The target is an MmcB family DNA repair protein from Rhodobacterales, or possibly one domain of it, and the binder is a nanobody. All structures and binding outcomes here are computed, and none has been checked by experiment.

Target sequence: MNNLSLKLQAGQLLARGVCRHLLTHNFTSLEEFTPERGKRVDVMAIGPKGEIWVIECKSGREDFRSDHKWRGYLEWCNRFFWAVDDMFPLELLPEDTGLIIADSYGAEVV

Starting nanobody sequence: QVQLVETGGGLVQPGGSLRLSCTASGFTSKYILMTWYRQAPGKQRELVAVISINSGDTNYTDSVRGRFTISRDNTKNMVYLQMNSLKPEDTAVYYCNVALDESWGQGTQVTVSS

Predicted complex (target, then binder):
């Protein structure tokens, strides 16, 4: 396997940390769920009052720059977040979206 | 406004099965996720299963995976929850909901007891 496989694993580890954190707040996290045909989200979290959060995990600058589909997710959720590690260049992220700092063990909603 | 009616609950012995039905009215095709929740006494309401009306994709909380099946009939605006291999821990009031809608019905009681 090549460097692309390692980058996919990094994003999956971020999703794991996010899901572990959200479970402690009574969210049910659904990884790689497809709410609309042809559009898979990294994490969809569903809260106890029917809240829908969409979280897209980004492992680095290039991963973020290549994602052109995320605005289409905004119509399906109450809140949208980027999940990144503490090394991610935060200035790349749009100001009107949520932010989660995560690793493989947990996360913090900023 | 969405209105939701849950039916099919009852008393069943461990290892038994029940099929819950959810009839929904007042929603449009823009609502793409339908869900089942449950609430046991003294606990918060928790998601059990979800289905996308659009894609047909489904998912389940870990405690019911492999035992429960969510399905839909879009022509009748109905969603079902087939519950097999029931356990006492499944005892709860079950609610269906349309995602992003905060309206809740009365729910249907499921009791799993010897």
């Amino acid at each position: 396997m090549n460097n692309l496989s390692l980058k996919l694993q990094a994003g999956q580890l971020l999703a794991r940390g996010v899901c572990r954190h959200l479970l402690t707040h009574n969210f049910t996290s659904l990884e790689e769920f497809t709410p609309e045909r042809g559009k898979r989200v990294d994490v969809m979290a569903i809260g106890p009052k029917g809240e829908i959060w969409v979280i897209e995990c980004k492992s680095g600058r290039e991963d973020f720059r290549s994602d052109h589909k995320w605005r289409g997710y905004l119509e399906w959720c109450n809140r949208f977040f980027w999940a990144v590690d503490d090394m991610f260049p935060l200035e790349l992220l749009p100001e009107d979206t949520g932010l989660i700092i995560a690793d493989s063990y947990g996360a913090e909603v900023v | 406004q969405v209105q939701l009616v849950e039916t099919g609950g009852g008393l069943v012995q461990p290892g038994g099965s029940l099929r819950l039905s959810c009839t929904a009215s007042g929603f449009t095709s823009k609502y793409i996720l339908m869900t089942w929740y449950r609430q046991a006494p003294g606990k918060q309401r928790e998601l059990v299963a979800v289905i996308s009306i659009n894609s047909g994709d489904t998912n389940y909380t870990d405690s019911v995976r492999g035992r429960f099946t969510i399905s839909r009939d879009n022509t009748k605006n109905m969603v079902y929850l087939q519950m097999n291999s029931l356990k006492p821990e499944d005892t709860a009031v079950y609610y269906c909901n349309v995602a992003l809608d905060e309206s809740w019905g009365q729910g249907t009681q499921v009791t799993v007891s010897s």

Numbering is sequential along each chain, rather than by an antibody scheme. The site combines strand residues T28, L30, M44, I46 and I52, a loop running through F33, T34, P35, E36 and R37, and the helical W76. The nanobody's CDR1 lies near P35 and M44, CDR2 follows the loop, and CDR3 reaches I52, while framework residues add contacts around P48. The starting design is the first lead.

## Variant 1

D57E in CDR2 and A99G in CDR3 are together predicted to improve binding. Binder D57 touches target F33 and T34 and hydrogen-bonds to the T34 backbone, whereas the longer E57 only grazes F33. Removing the methyl at 99 loosens contact with target I52, but binder L33 gains I46 and I52 while losing P35. That repacking may explain the gain, since neither substituted residue adds a firm contact. Both substitutions carry forward.

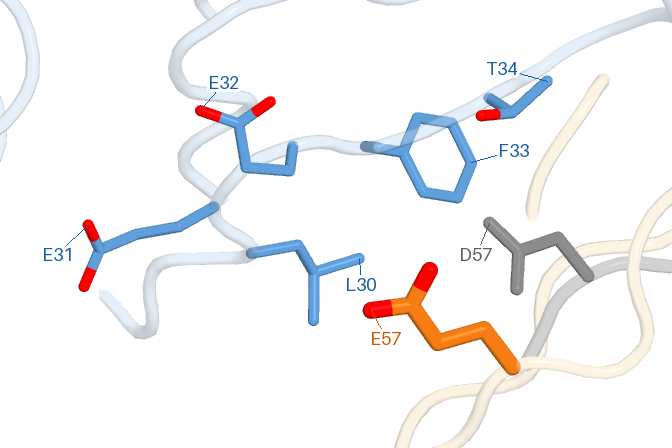
D57E near target F33 and T34, with the old side chain gray, the new one orange and target residues blue. Here and below, any dashes link polar atoms that lie close in one sampled model; the text follows the consensus of the predictions, so the two can differ.

## Variant 2

With S52Y in CDR2 and L100T in CDR3, predicted affinity is far lower. In the current lead, binder S52 touches target F33, while L100 contacts I52 and C77 and makes backbone hydrogen bonds to G50 and N78. The variant has no reliable docked arrangement. Tyrosine may be too large for serine's space, but the two effects cannot be separated.

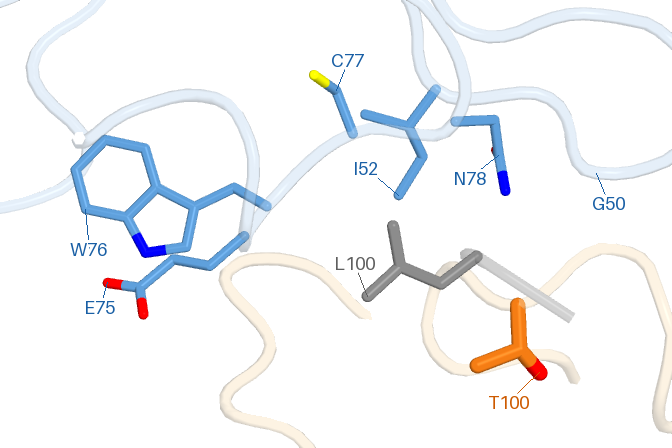
L100T beside target G50, I52, C77 and N78.

## Variant 3

L33T in CDR1 with S55T in CDR2 is predicted to bind much more weakly. Binder L33 normally sits against target F33, M44, I46 and I52, while S55 only skims the loop. The variant cannot be placed with confidence. A short, polar threonine at 33 plausibly serves that hydrophobic patch poorly.

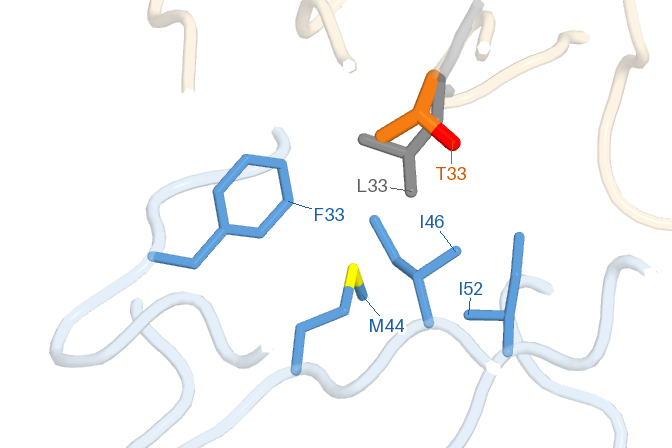
L33T laid onto the lead's pose, near target F33, M44, I46 and I52.

## Variant 4

L33F and E57Y are expected to reduce affinity sharply. The binder's new phenylalanine exchanges target I46 for P35, and Y57 reaches T34, E36 and R37. Binder I32 loses M44, and S52 loses target F33. The rings find contacts but may unsettle their neighbors.

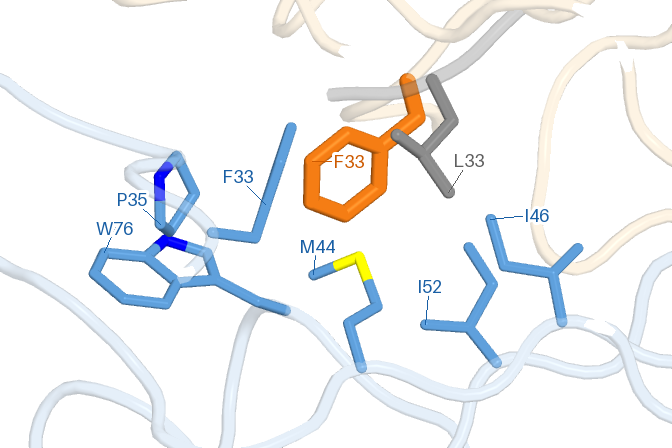
L33F among target F33, P35, M44 and I52.

## Variant 5

N59H in CDR2, combined with G99D, is predicted to bind worse. Histidine keeps target L30 and adds T28, but gives up asparagine's hydrogen bond to the S29 backbone. D99 puts a charge near the nonpolar target I52, and binder L33 loses I46 and I52. Either substitution could be responsible.

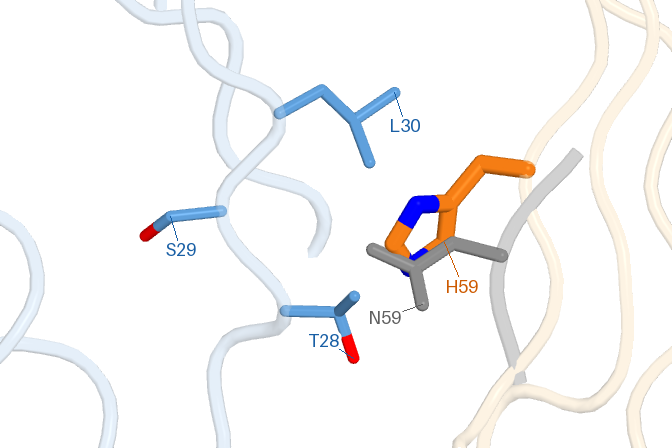
N59H beside target T28, S29 and L30.

## Variant 6

Pairing I32W in CDR1 with E57K is predicted to be highly damaging. Tryptophan keeps target M44 and W76 but trades P35 for F33 and I52, while lysine hydrogen-bonds to the E31 and E32 backbone. The nanobody shifts, perhaps to accommodate the large ring, and L100 loses its backbone bond to target G50.

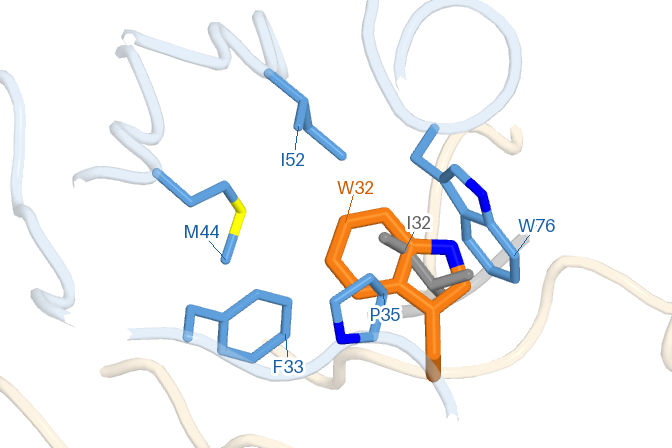
I32W near target F33, M44, I52 and W76.

## Variant 7

Predicted affinity is lower with N54E in CDR2 and N97D in CDR3. Binder N54 hydrogen-bonds to the target P35 backbone, whereas E54 merely rests against E36 and R37. Glutamate's side chain normally cannot donate a hydrogen bond, which may matter here. Position 97 only brushes target G50 in either form.

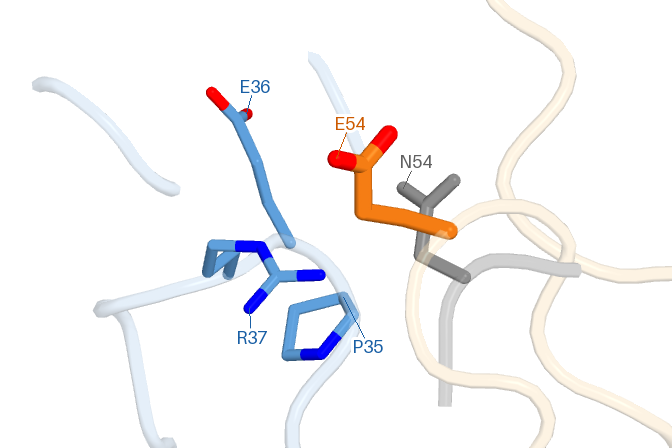
N54E alongside target P35, E36 and R37.

## Variant 8

The combination of L33H and S52Y is predicted to bind far worse. No dependable pose emerges. Histidine would bring polarity to the patch around target M44 and I46, and tyrosine would again add bulk beside target F33. Both are plausible liabilities.

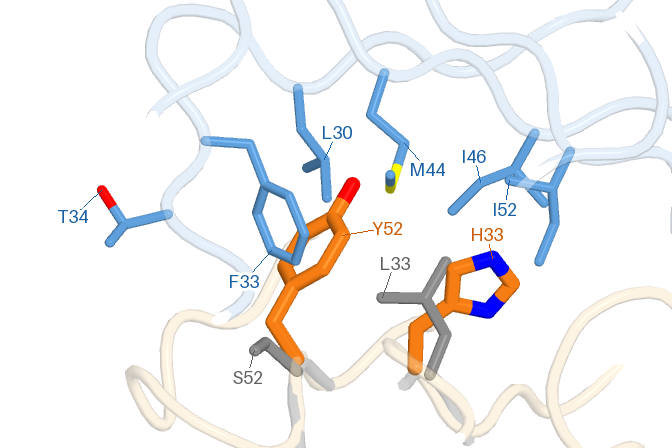
L33H and S52Y laid onto the lead's pose, near target F33, M44 and I46.

## Variant 9

L33I together with S55D is expected to reduce affinity. Isoleucine keeps target F33, I46 and I52 but loses M44, and binder N59 loses L30. D55 remains as peripheral as the serine, though its charge may be unwelcome near this acidic loop.

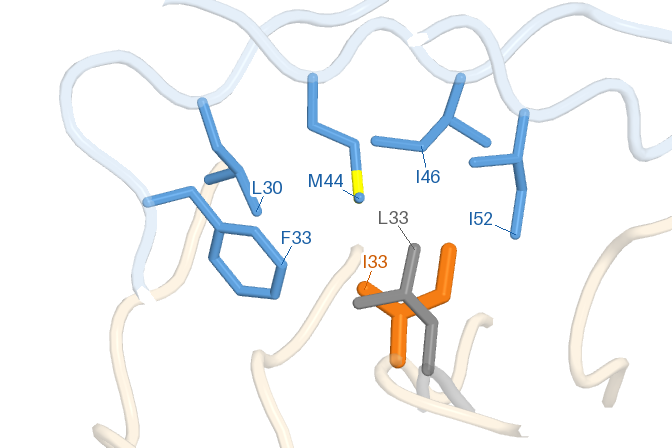
L33I near target F33, M44, I46 and I52.

## Variant 10

With S52D and E57A, the nanobody is predicted to bind more weakly. Aspartate keeps target F33 and gains T34, including a backbone hydrogen bond, while A57 scarcely reaches L30. Elsewhere, the binder's I32, L33 and N59 lose target M44, I52 and L30, respectively. The new polar contact apparently fails to repay the lost hydrophobic packing.

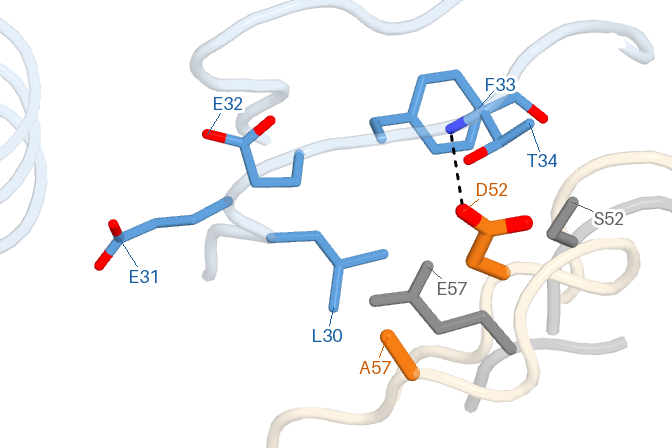
S52D and E57A near target L30, F33 and T34.

## Variant 11

L33I together with L100G is predicted to bind more tightly. Isoleucine now meets target P35, M44, I52 and W76, leaving F33 and I46. Glycine gives up leucine's contacts with I52 and C77 but retains the backbone bonds to G50 and N78. Binder S52 gains P35, and N54 bonds to the R37 backbone.

L33I also appears in variant 9, so its effect seems to depend on context. Removing the side chain at 100 may let the nanobody settle closer to the loop. Both substitutions join the current lead.

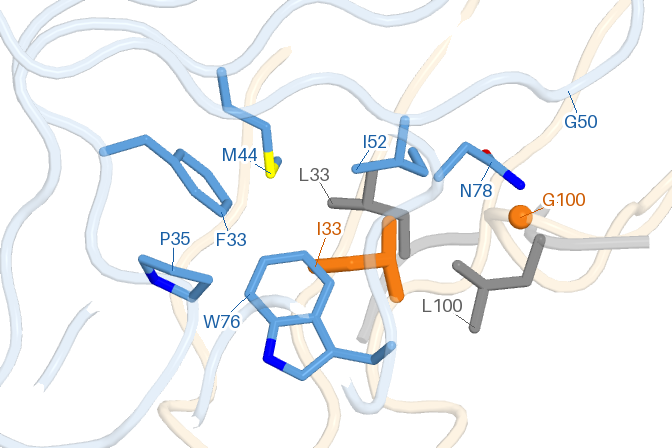
L33I and L100G near target P35, M44, G50, W76 and N78.

## Variant 12

V50L and E57V, both in CDR2, lower the predicted affinity. Leucine contacts target L30 in place of I46. In the current lead, E57 touches target F33 and hydrogen-bonds to T34, bonds that valine's side chain cannot make. Binder I33 and S52 also lose P35, suggesting a looser hold on the loop.

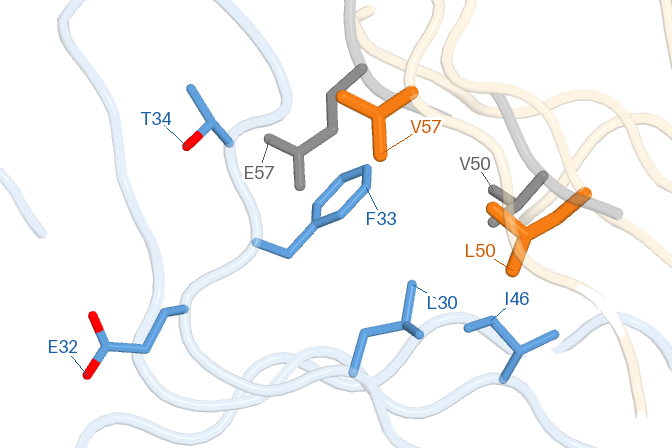
V50L and E57V near target L30, F33, T34 and I46.

## Variant 13

I32M plus E57N is predicted to bind much worse. Binder I32 rests on target P35, E36 and W76, but the more flexible methionine finds no stable contact. N57 keeps the T34 backbone bond and loses F33. Framework Y37 also loses its bond to target G50, so the disturbance spreads beyond the substituted positions.

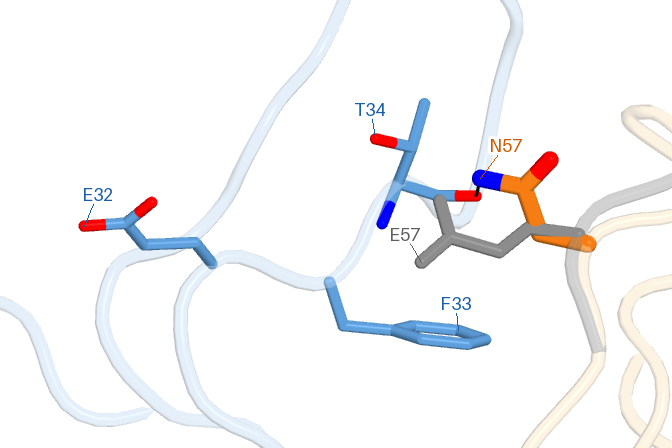
E57N beside target F33 and T34.

## Variant 14

S52R and T58P in CDR2 are expected to reduce affinity greatly. Binder S52 now fits against target F33 and P35 and bonds to the P35 backbone, while T58 is marginal. The variant has no trustworthy pose. Arginine may crowd the loop, and proline may distort the binder's backbone.

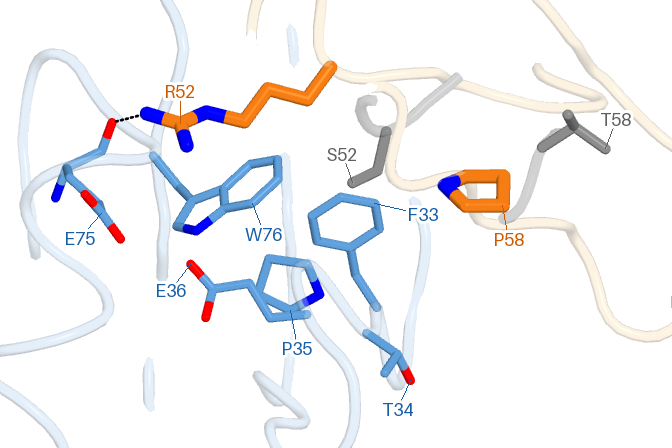
S52R and T58P near target F33, T34 and P35.

## Variant 15

S55T with N59Y is predicted to be advantageous. Threonine preserves serine's contacts with target T34 and E36 and its bond to the T34 backbone. Tyrosine extends position 59 from target L30 to T28, and binder V50 gains L30 too. Broader coverage of this strand is a plausible explanation. The tolerance of T55 here also casts suspicion on L33T in variant 3. Both substitutions carry forward.

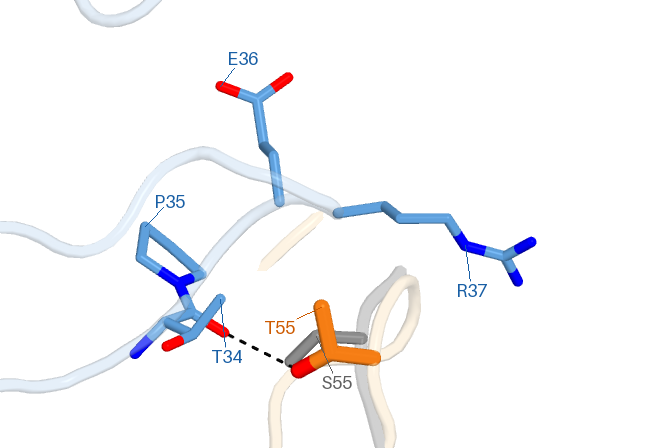
S55T beside target T34, P35 and E36.

## Variant 16

T55S and E57D leave predicted affinity essentially unchanged. Both restored residues still hydrogen-bond to the target T34 backbone, and D57 keeps F33. This hints that Y59 supplies the preceding gain, although no variant tests it alone. The current lead stays.

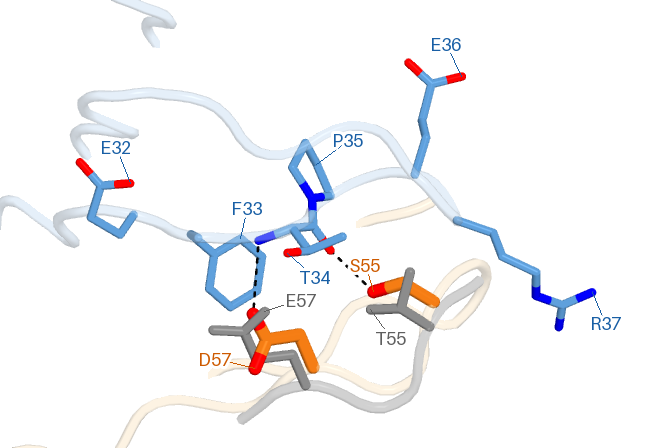
T55S and E57D along target F33, T34 and E36.

## Variant 17

The T55K and Y59W variant is predicted to bind more weakly. Lysine touches target T34 but loses the backbone bond and E36, despite its complementary charge. Tryptophan covers the same T28 and L30 as tyrosine. Binder S52 loses its bond to P35, and I33 moves from M44 and W76 to I46 and I52, suggesting a poorer fit along the loop.

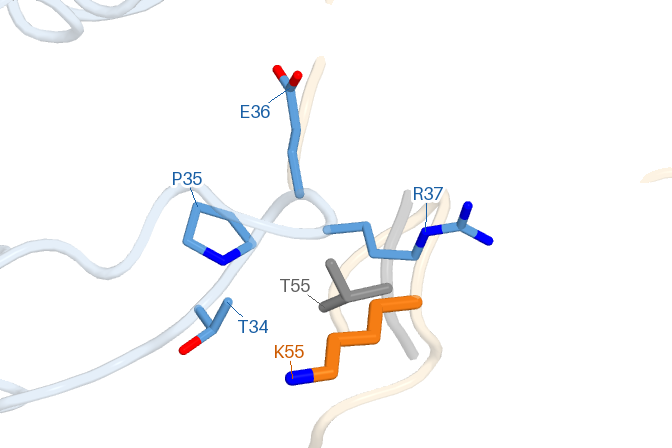
T55K near target T34 and E36.

## Variant 18

N54R and G99A are predicted to be tolerated, with no clear change. Arginine forms a salt bridge with target E36 in place of asparagine's bond to the R37 backbone, and alanine restores contact with target I52. The gains and losses may cancel, and the current lead is retained.

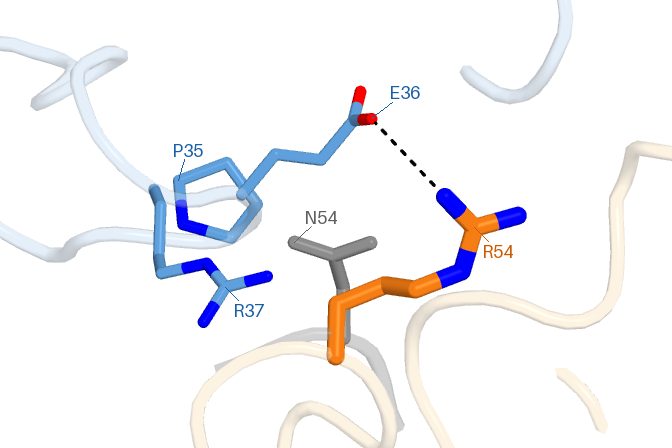
N54R beside target E36 and R37.

## Variant 19

For S52M with Y59R, predicted affinity is much lower. Methionine reaches target M44 but loses serine's bond to the P35 backbone, and binder N54 loses its bond to R37. Arginine keeps target L30 and trades T28 for a bond to the E31 backbone. Every variant replacing S52 fares worse, though each also carries a second substitution.

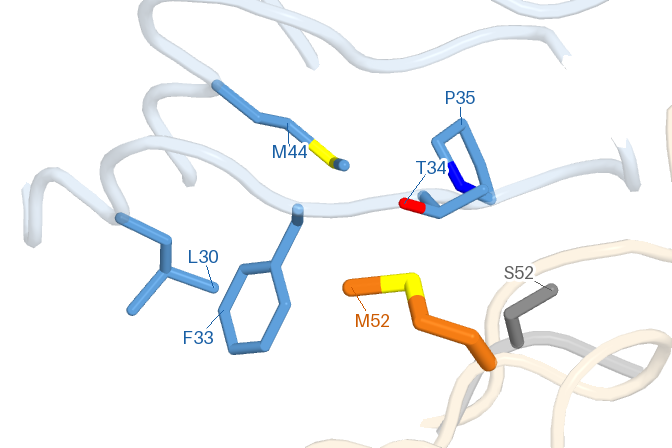
S52M near target F33, P35 and M44.

## What the target wants

The best design is variant 15, which carries L33I, S55T, D57E, N59Y, A99G and L100G. It is predicted to bind far better than the start, with a confidently modelled interface.

Final nanobody sequence: QVQLVETGGGLVQPGGSLRLSCTASGFTSKYIIMTWYRQAPGKQRELVAVISINTGETYYTDSVRGRFTISRDNTKNMVYLQMNSLKPEDTAVYYCNVGGDESWGQGTQVTVSS

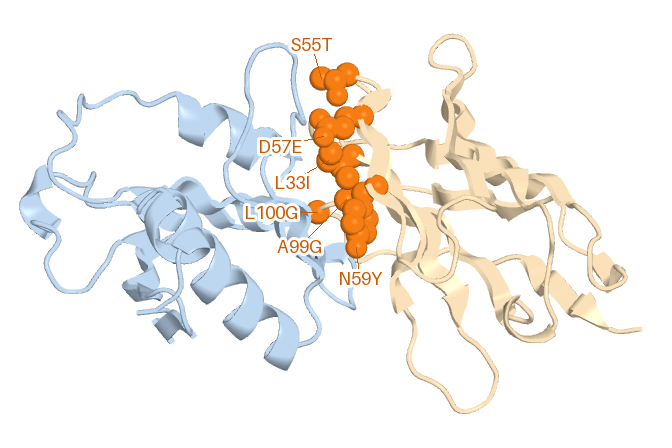
The final complex, with the target pale blue, the binder pale orange and side chains that differ from the start as orange spheres.

The predictions favor medium, branched hydrophobic residues at binder positions 32 and 33, against target P35, M44 and W76. In CDR2, they favor polar side chains along the target's loop backbone: serine at 52, asparagine at 54 (with arginine tolerated), serine or threonine at 55, and glutamate or aspartate at 57. Tyrosine suits position 59, over target T28 and L30, with V50 alongside.

In CDR3, glycine or alanine serves at 99, and glycine at 100 suffices for the backbone bonds to target G50 and N78. The unchanged binder K30 forms salt bridges with target E36 and E75, while framework Y37, L47 and W104 complete the interface.

The predictions argue against rings at 32 or 33, polar residues at 33, bulk at 52, and added acidic residues at 52, 54, 55 or 99. Because the substitutions come in pairs, these preferences remain inferences.